Supplementary note: computed interface changes in a nanobody against a putative fungal DNA damage response protein

The target was a putative DNA damage response protein from Fungi; the sequence used may be one domain of it. The binder was a nanobody, a single antibody domain that contacts its target mainly through three loops, CDR1, CDR2 and CDR3. Its residues are numbered sequentially along the chain shown, not by an antibody scheme.

Target sequence: MSALTNPVNWILAAVLGYISYNFFAAAAAPELPPPRPKLPALVFKEYTPKELTEFDGRTDDTRILIAVQGKIFDVTRGRNFYGPGGPYGNFAGRDASRGLAKNSFDSEMLVPVDGPIDKLEDLTDDEKEALSDWAMHFEGKYQHVGTLVENKN
Starting nanobody sequence: QVQLQESGGGLVQPGGSLRLSCTASESLSSILIMGWYRQISGKERELVARIATKNGGTDYSDSVKGRFTITRDNTKNTVYLQMNSLKRGDTAVYYCNAIFFRSGDLTSIWGQGTQVTVSS

A model of the two together, with the target as the first chain:
């Protein structure tokens, strides 16, 4: 009597197949975390310092924008650095140029959003170089989504 | 790999003092920022103090200003948090953090955490 006519063998094969399928499915499952929800693409545009403040990442649905040397970068995927509680979170929605150039957290590094854009005329050569290195980092890693322009009076 | 070794936590009475230490496995001159964060039970991790390791500039949360002082010793690759006038509300796990560029990328690393308990 062949093994194909014994119903116990068919039951054992089904159980083994089920176990094998579950093992391979579990072992083959990607371990990547789910991606963050997609936010709408930003159109490249001009932002005033006031408008920029809206993009401070206060919720998971709010983008994080940072201005560096007059260029605005979408740093939302870098929330662990630039979001609430991050080491550079004070720059979210702000012109970070002075703070990054001077490697300083002082509130004076952030000019009032109702006033003129920081002209950075007092930076030393070493501070200008540090800021340029930061700008290269942002250019290489984050999307350039706009330019910083003066508030309209 | 940069590694952070923390020490100095423990149990202390209200009004007492502790000094936390965090030693980096690399020179502080290669690190942009070192700092201390804390996690109070049931809350999110929050900034306590940070120091720009090259220029010595510091930043403190409002809840610790005037009581805590962050300092550095570049010869020991160590950052200290002097905690004075401790309150029961300062009870938390304290984490050392370092921020630096590695291969062009901005990188953050954390210590394992040290418990500070303020209790009579």
């Amino acid at each position: 009597m062949s093994a194909l006519t014994n119903p116990v063998n068919w039951i054992l094969a089904a159980v083994l197949g089920y176990i094998s399928y579950n093992f391979f499915a579990a072992a083959a499952a990607p371990e990547l975390p789910p991606p963050r929800p997609k936010l709408p693409a930003l159109v490249f545009k001009e932002y005033t310092p006031k408008e920029l403040t809206e993009f401070d990442g206060r919720t998971d649905d709010t983008r994080i924008l940072i201005a560096v040397q007059g260029k605005i970068f979408d740093v939302t995927r870098g929330r662990n650095f630039y979001g609430p509680g991050g080491p550079y979170g004070n720059f979210a929605g702000r012109d970070a140029s002075r703070g990054l150039a001077k490697n300083s957290f002082d509130s004076e590094m952030l000019v009032p959003v109702d006033g003129p854009i920081d002209k950075l005329e007092d930076l030393t050569d070493d501070e200008k170089e540090a800021l340029s290195d930061w700008a290269m980092h942002f250019e290489g890693k984050y999307q350039h989504v706009g330019t910083l322009v003066e508030n309209k009076n | 790999q940069v590694q952070l070794q923390e020490s100095g936590g423990g149990l202390v009475q209200p009004g007492g003092s502790l000094r936390l230490s965090c030693t980096a496995s690399e020179s502080l001159s290669s690190i942009l920022i070192m700092g201390w964060y804390r996690q109070i039970s049931g809350k999110e991790r929050e900034l306590v103090a940070r120091i720009a390791t090259k220029n010595g500039g510091t930043d403190y949360s409002d809840s610790v200003k005037g009581r805590f002082t962050i300092t550095r010793d570049n010869t020991k690759n160590t950052v200290y948090l002097q905690m004075n006038s401790l309150k029961r509300g300062d009870t938390a796990v304290y984490y050392c953090n370092a921020i630096f560029f590695r291969s062009g990328d901005l990188t953050s690393i954390w210590g394992q955490g040290t418990q500070v308990t303020v209790s009579s």

All structures and outcomes below are computed predictions of the interface; none was measured in a laboratory.

In the starting model, the nanobody sat on target helices carrying Phe81, Trp134 and His137 and on loops carrying Pro87, Tyr88 and Phe105. From CDR1, binder Ile33 packed against target Tyr88 and Phe105, while Leu32 lay on target Trp134 and its backbone hydrogen-bonded to target Asn103. From CDR2, the Arg50 side chain hydrogen-bonded to the backbone of target Pro87 and lay along Pro87 and Phe105; Asn55 bonded to the backbone of target Lys102 and Asn103; Ala52 and Asp59 also met Phe105. From CDR3, Ile99 covered target Phe81 and Pro87, Phe101 met Trp134 and His137, Leu106 reached Phe81, Tyr88 and Trp134, and Ser108 touched Phe81. This design was the first current lead.

1. The first variant carried Ile33Leu/Gly104Ser/Leu106Ala. In the starting design, Ile33 packed on target Tyr88 and Phe105, Gly104 only grazed His137, and Leu106 filled space between Phe81, Tyr88 and Trp134. Computed binding went down sharply, and the starting design stayed the lead. Leu33 kept its predecessor's contacts, but Ala106 no longer reached Tyr88, although its backbone gained a hydrogen bond to His137, and the whole pose shifted. The lost nonpolar bulk at 106 may have contributed; the three mutations were not separated.

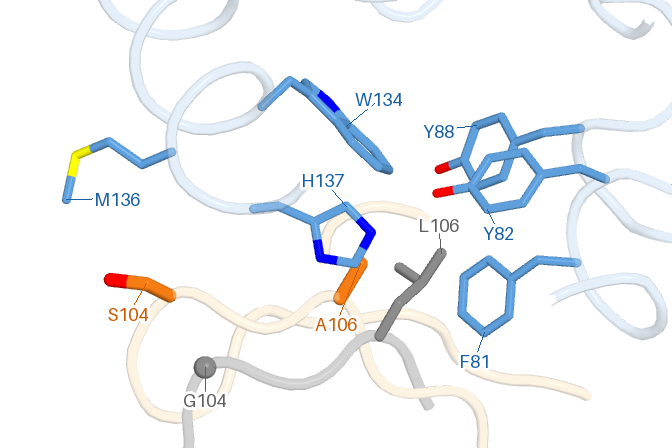
Close-up of Leu106Ala and Gly104Ser near target Phe81, Tyr88, Trp134 and His137, with old side chains gray, new ones orange and target residues blue. Throughout, dashed lines are the polar contacts of just the one model drawn; the text goes by what most predictions agree on, which may be fewer bonds.

2. The next variant was Arg50Tyr, in CDR2. Arg50 combined a side-chain hydrogen bond to the backbone of target Pro87 with packing on Pro87 and Phe105. The mutation sent computed binding down, so the lead was unchanged. Tyr50 still lay against both target residues, but the hydrogen bond was gone. A broad, rigid ring may suit this spot less well than a slimmer, flexible chain.

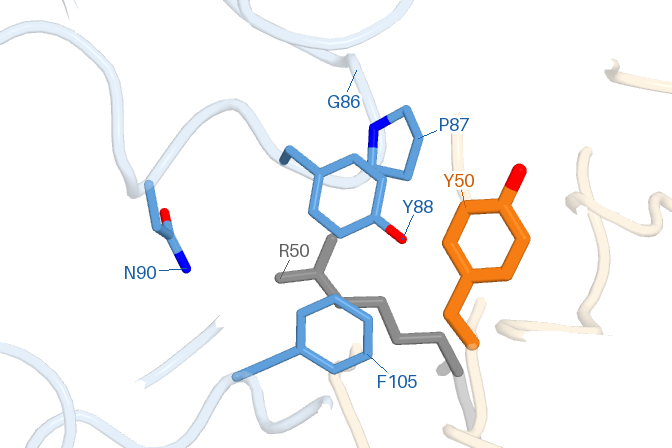
Close-up of Arg50Tyr beside target Pro87, Tyr88 and Phe105.

3. Arg50Trp tested a larger aromatic side chain at the same position, replacing the same hydrogen bond and packing. Again computed binding dropped, and the starting design remained the lead. Trp50 covered target Pro87 and Phe105 without the hydrogen bond, while binder Leu106, in CDR3, lost its contact with target Tyr88. The bulk of the double ring probably fitted poorly here.

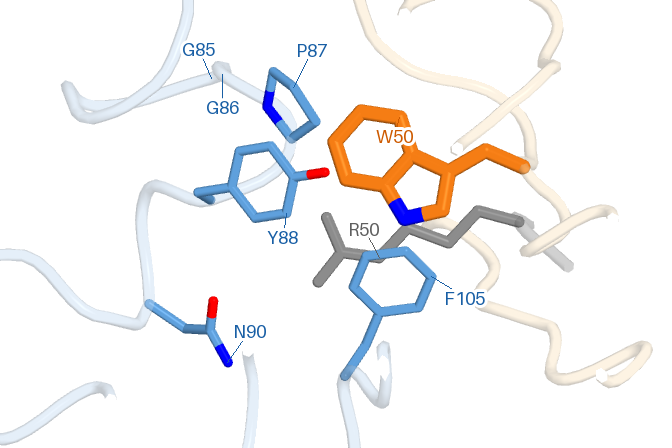
Close-up of Arg50Trp beside target Pro87, Tyr88 and Phe105.

4. Ile99Ala shortened a CDR3 side chain that had packed on target Phe81 and Pro87. Computed binding fell, and the variant was not carried forward. Ala99 kept only a marginal touch on Pro87 and lost Phe81. Binder Arg50 gained a hydrogen bond to target Asn90, evidently without making up the difference. The likeliest reason is the loss of nonpolar surface against these nonpolar target residues.

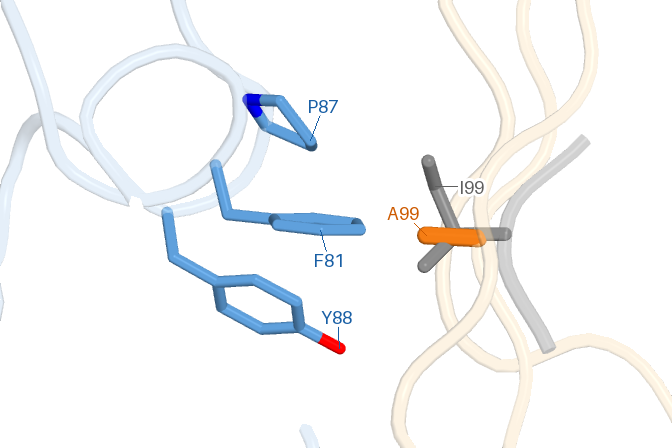
Close-up of Ile99Ala facing target Phe81, Pro87 and Tyr88.

5. Leu32Tyr changed a CDR1 residue whose side chain lay on target Trp134 and whose backbone hydrogen-bonded to target Asn103. For this variant, too, computed binding went down, leaving the starting design in place. Yet Tyr32 kept both interactions and added packing on Asn103. The contacts therefore do not explain the loss; the larger, more polar side chain may simply be harder to accommodate.

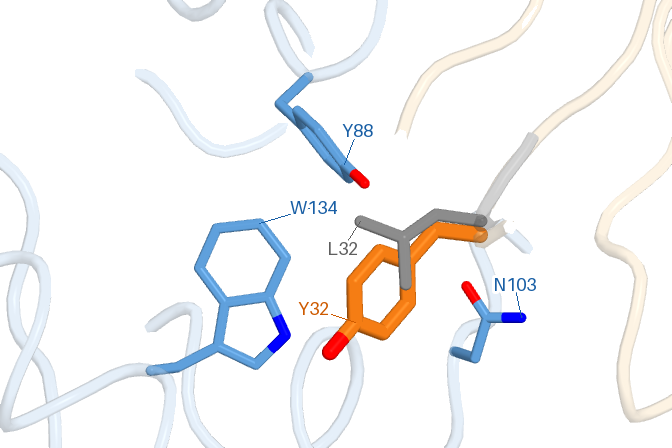
Close-up of Leu32Tyr near target Tyr88, Asn103 and Trp134.

6. This variant joined Ile33Leu/Phe101Met/Thr107Tyr. Ile33 packed on target Tyr88 and Phe105, Phe101 on Trp134 and His137, and Thr107 made only slight contact with Phe81. Computed binding went up, and the triple variant became the current lead. All three new residues met the same target residues as before, so the contact pattern does not account for the gain, nor can it be assigned to one mutation. Leucine and methionine did at least preserve the nonpolar character of positions 33 and 101.

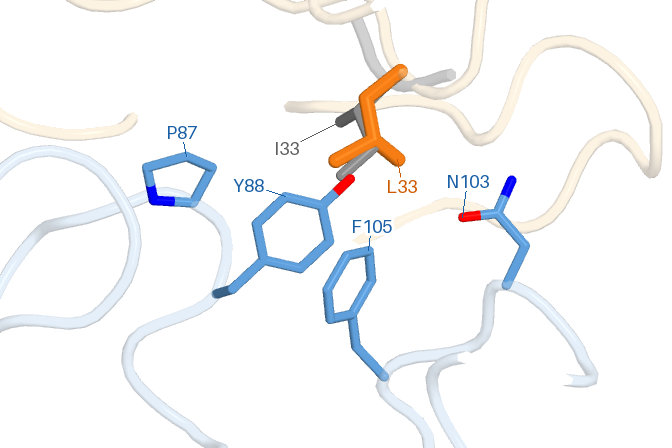
Close-up of Ile33Leu beside target Pro87, Tyr88, Asn103 and Phe105.

7. Arg50Leu/Gly104Ser was built on that lead. Arg50 hydrogen-bonded to the backbone of target Pro87 and packed on Phe105; Gly104, in CDR3, made a backbone hydrogen bond to target His137. Computed binding rose, and both mutations were carried forward. Leu50 gave up the hydrogen bond but packed on both Pro87 and Phe105, while Ser104 retained its backbone bond and added contact with Met136. A compact nonpolar side chain plausibly suits the Pro87 and Phe105 surface, though the pair leaves each contribution unresolved.

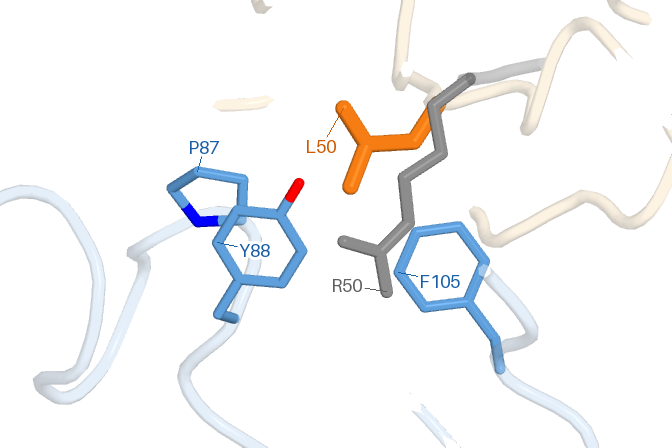
Close-up of Arg50Leu against target Pro87, Tyr88 and Phe105.

8. Gly57Trp/Ile99Phe enlarged two positions of the new lead. Gly57, in CDR2, merely grazed target Phe105, whereas Ile99 packed firmly on Phe81 and Pro87. Computed binding collapsed, and the lead stood. The variant had no reliably predicted placement on the target, so no new contacts can be described. Excess bulk is a reasonable suspicion, but the result does not show which mutation was responsible.

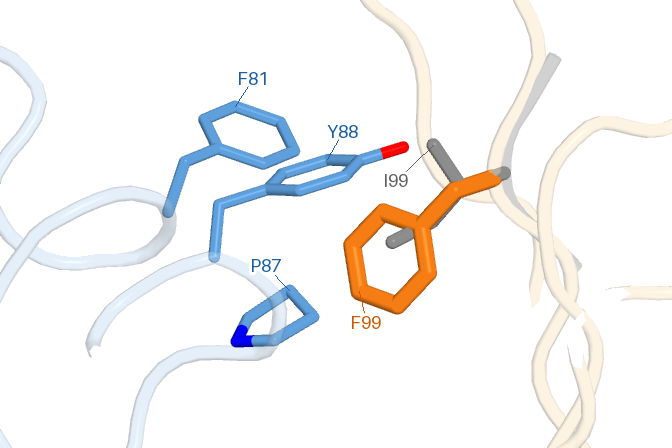
Close-up of Ile99Phe, with the variant laid onto the earlier design's pose, near target Phe81, Pro87 and Tyr88.

9. Ile99Asp put a charged side chain where isoleucine had packed on target Phe81 and Pro87. By itself, this mutation caused a large drop in computed binding, and the lead was retained. The prediction no longer placed the binder with confidence. Burying a negative charge against nonpolar target residues is costly, which probably explains why this substitution fared so badly.

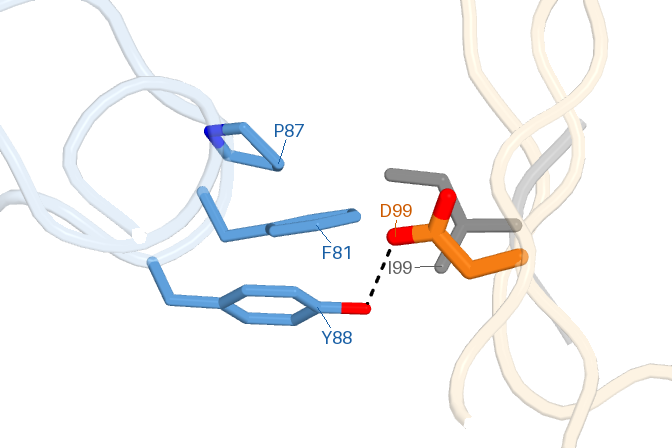
Close-up of Ile99Asp near target Phe81, Pro87 and Tyr88.

10. Leu50Pro/Gly57Ala altered two CDR2 positions. Leu50 packed on target Pro87 and Phe105, and Gly57 had only a faint contact with Phe105. Computed binding declined, and the lead was kept. Pro50 retained Phe105 but lost Pro87. Ala57 packed on target Ser104, and binder Ala52 gained Asn103. The pose shifted, however, and CDR3 lost two contacts: Met101 with target Asp133 and Ser104 with target Met136. Proline's shorter, constrained side chain may have served position 50 poorly, but the mutations were not tested apart.

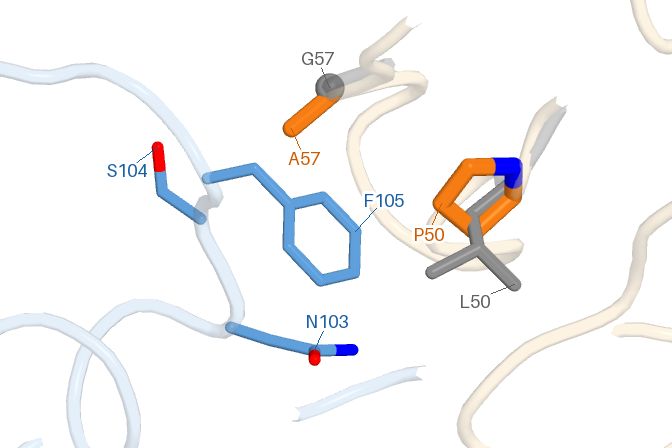
Close-up of Leu50Pro and Gly57Ala near target Asn103, Ser104 and Phe105, with the old binder laid onto the new pose.

11. Leu33Val/Ile99Ala/Tyr107Ser trimmed three side chains. Leu33 packed on target Tyr88 and Phe105, Ile99 on Phe81 and Pro87, and Tyr107 had no steady contact. The outcome was a severe fall in computed binding, with no change of lead. No dependable arrangement on the target was predicted. Losing nonpolar volume at both 33 and 99 could have weakened the core, although the combination prevents firm attribution.

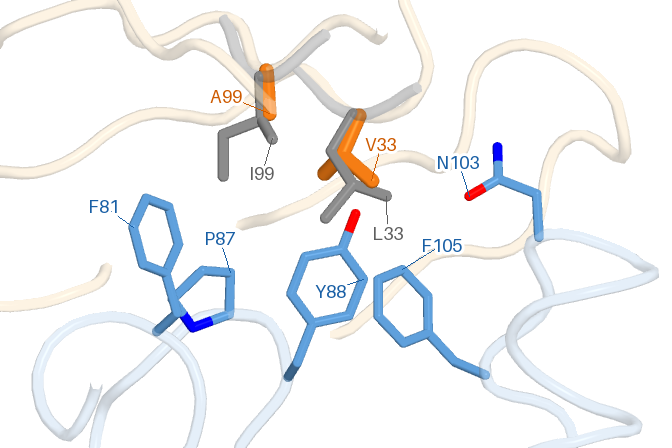
Close-up of Leu33Val and Ile99Ala, with the variant laid onto the earlier design's pose, near target Phe81, Pro87, Tyr88 and Phe105.

12. Leu32Tyr/Leu50Arg/Ile99Asp touched all three CDRs. Leu32 lay on target Trp134 and bonded through its backbone to Asn103, Leu50 packed on Pro87 and Phe105, and Ile99 covered Phe81 and Pro87. Computed binding plunged, so the lead held. The new side chains could not be placed confidently. Asp99 is a likely contributor, since the same charged substitution had done comparable damage alone.

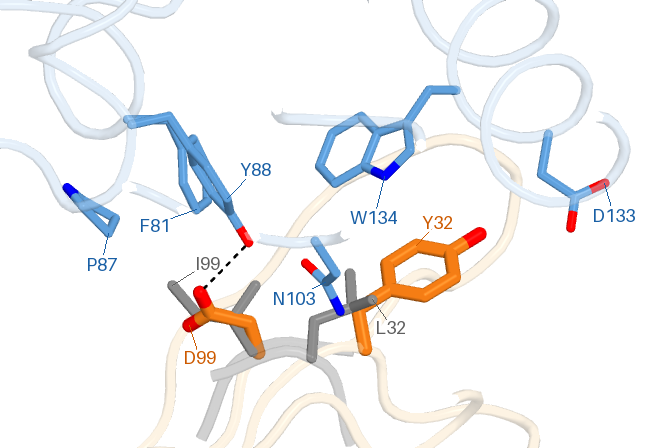
Close-up of Leu32Tyr and Ile99Asp near target Phe81, Pro87, Asn103 and Trp134.

13. Leu33Ile restored the starting residue at position 33, where leucine packed on target Tyr88 and Phe105. With everything else in the lead unchanged, computed binding went down, and Leu33 was retained. Ile33 touched the same two target residues. The listed contacts thus give no explanation; a subtle difference in how the two equally nonpolar shapes fit is possible.

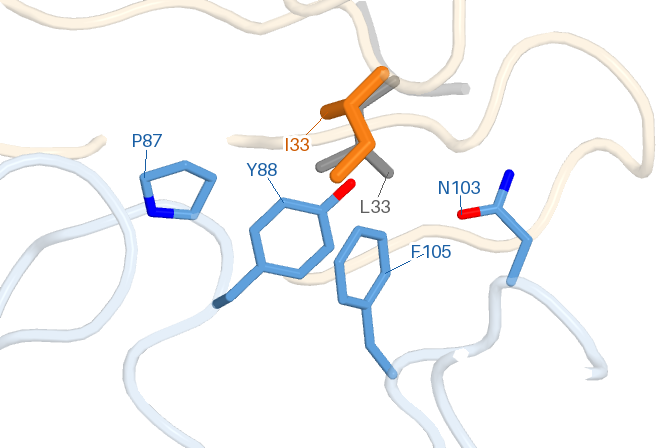
Close-up of Leu33Ile beside target Pro87, Tyr88, Asn103 and Phe105.

14. Leu33Trp/Leu50Ile/Ala52Trp reshaped the surface facing target Phe105. Leu33 also packed on Tyr88, Leu50 on Pro87, and Ala52 lightly touched Asn103 and Phe105. Computed binding fell steeply, and the lead was unchanged. The variant had no trustworthy pose. Two added tryptophans may have overcrowded this region, but their effects cannot be separated from each other or from Leu50Ile.

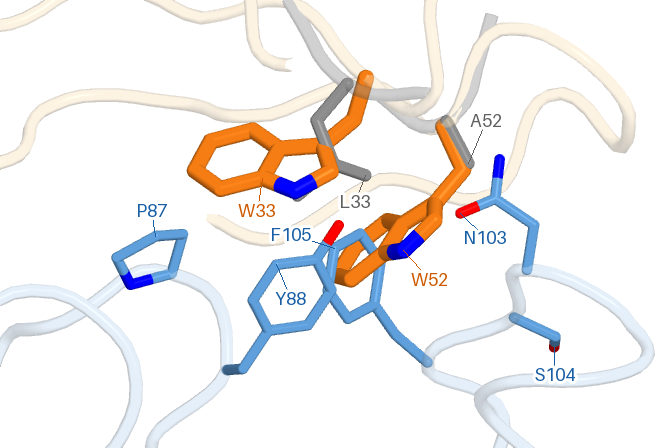
Close-up of Leu33Trp and Ala52Trp, with the variant laid onto the earlier design's pose, near target Tyr88, Asn103 and Phe105.

15. Leu32Tyr/Ser104Asp/Leu106Trp changed residues facing the target helices. Leu32 lay on Trp134 and bonded through its backbone to Asn103; Ser104 packed on Met136 with a backbone bond to His137; Leu106 filled space beside Phe81 and Trp134. Computed binding dropped heavily, and the variant was set aside. Its placement was too uncertain for contacts to be read. Added bulk at 106 and charge at 104 are possible causes, not isolated ones.

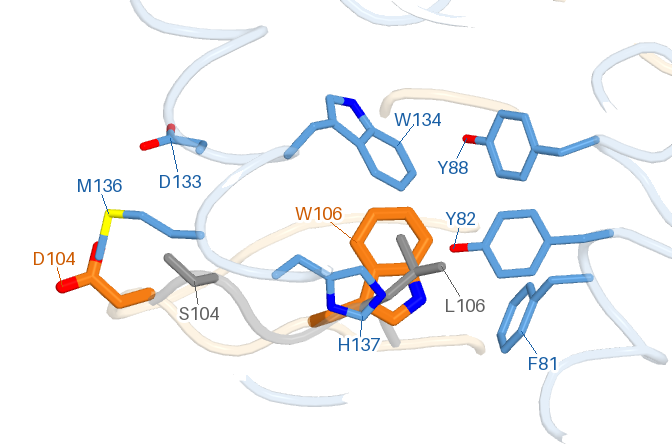
Close-up of Leu106Trp and Ser104Asp, with the variant laid onto the earlier design's pose, near target Phe81, Trp134, Met136 and His137.

16. Leu106Ser replaced one CDR3 side chain, which had packed on target Phe81 and Trp134. This single mutation produced a large fall in computed binding, and Leu106 was kept. The model lost confidence in where the nanobody sat. Serine is small and polar, so it probably could not replace leucine's nonpolar packing between two aromatic target residues.

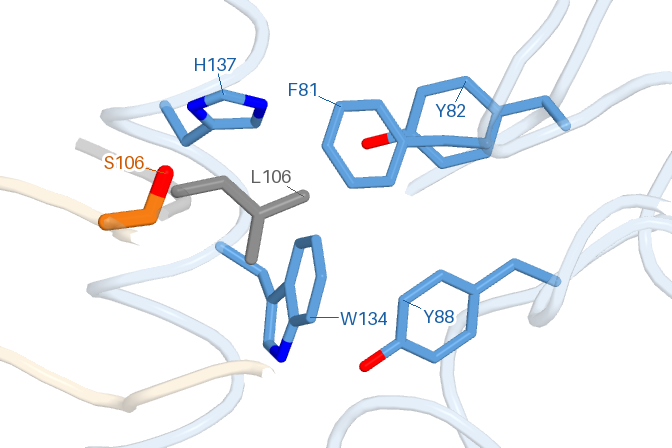
Close-up of Leu106Ser, with the variant laid onto the earlier design's pose, near target Phe81, Tyr88, Trp134 and His137.

17. Gly57Ser added a small polar side chain in CDR2, where glycine had only brushed target Phe105. Computed binding went up, and the variant became the current lead. The Ser57 side chain hydrogen-bonded to the backbone of Phe105 and packed on target Ser104, while neighboring binder Ala52 gained contact with Asn103. As this was the only mutation, the gain belongs to it; the new polar interaction is a plausible reason.

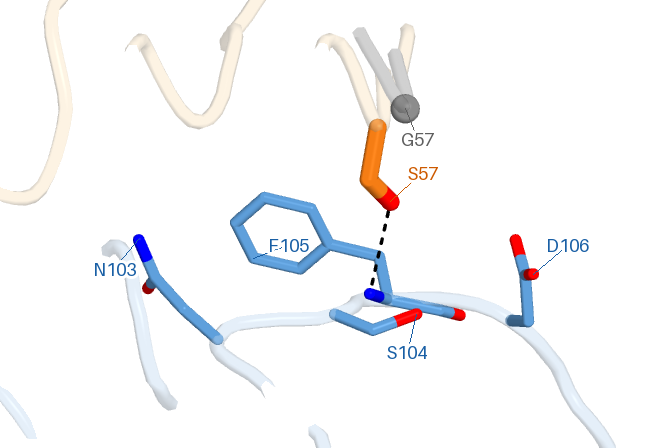
Close-up of Gly57Ser near target Asn103, Ser104, Phe105 and Asp106.

18. Leu50Arg/Ser57Gly/Tyr107Gln was made on this lead. Leu50 packed on target Pro87 and Phe105, Ser57 contacted Ser104 and bonded to the backbone of Phe105, and Tyr107 barely met Phe81. Computed binding went down, and the lead survived. Arg50 regained its hydrogen bond to the Pro87 backbone, but Gly57 had no steady contact and Gln107 stayed marginal. Binder Ile99 and Leu106 gained Tyr88, while Met101 lost Asp133 and Ser104 lost Met136. Removing the Ser57 interactions probably contributed, though the share of each mutation is unknown.

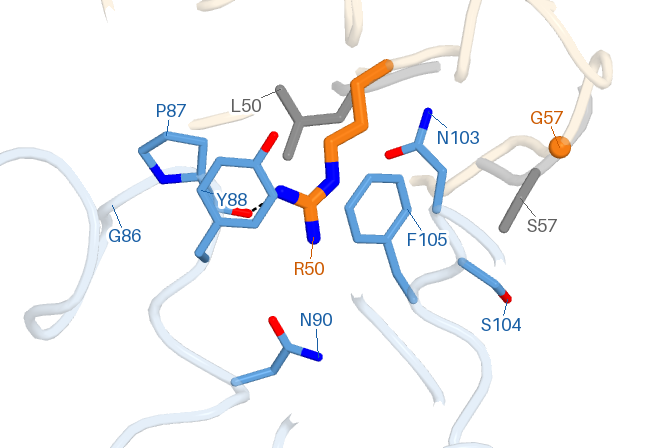
Close-up of Leu50Arg and Ser57Gly near target Pro87, Tyr88, Ser104 and Phe105.

The overall best was therefore the Gly57Ser variant, which combined Ile33Leu/Arg50Leu/Gly57Ser/Phe101Met/Gly104Ser/Thr107Tyr relative to the starting design. Its computed binding was far higher than the start's, and its interface was predicted with confidence.

Final nanobody sequence: QVQLQESGGGLVQPGGSLRLSCTASESLSSILLMGWYRQISGKERELVALIATKNGSTDYSDSVKGRFTITRDNTKNTVYLQMNSLKRGDTAVYYCNAIFMRSSDLYSIWGQGTQVTVSS

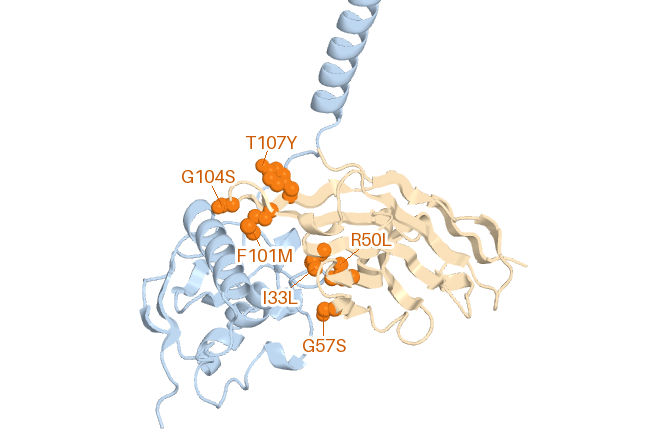
The whole final complex, with the target pale blue, the binder pale orange and the side chains that differ from the start shown as orange spheres.

What this target wants from a binder, according to these predictions, is a nonpolar core framed by a few well-placed polar contacts. Position 99 favored isoleucine against target Phe81 and Pro87: alanine lowered computed binding, and aspartate lowered it far more. Position 106 favored leucine beside Phe81 and Trp134; serine alone was very damaging, and the variants containing alanine or tryptophan also did badly. At position 33, leucine outperformed isoleucine in the direct comparison, facing Tyr88 and Phe105. At position 32, leucine was preferred to tyrosine over Trp134.

Position 50 needs a side chain that lies along Pro87 and Phe105. Tyrosine and tryptophan were each worse than arginine; leucine belonged to an improved pair, but its own effect was never isolated. Position 57 favored serine, whose side chain could reach the Phe105 backbone, over glycine. Met101 and Ser104 accompanied gains and contacted the helix around Trp134, Met136 and His137, yet their individual value remains open, as does that of Tyr107, which touched little. Asn55, never varied, held the backbone of Lys102 and Asn103 and is sensibly left alone.

The predictions advise against placing charge or small polar groups in the 99 and 106 core, and counsel caution with large aromatic side chains at 50, 52, 57 and 106, where most such evidence came from combined mutations. They also show that keeping the same contacts does not guarantee equal computed binding.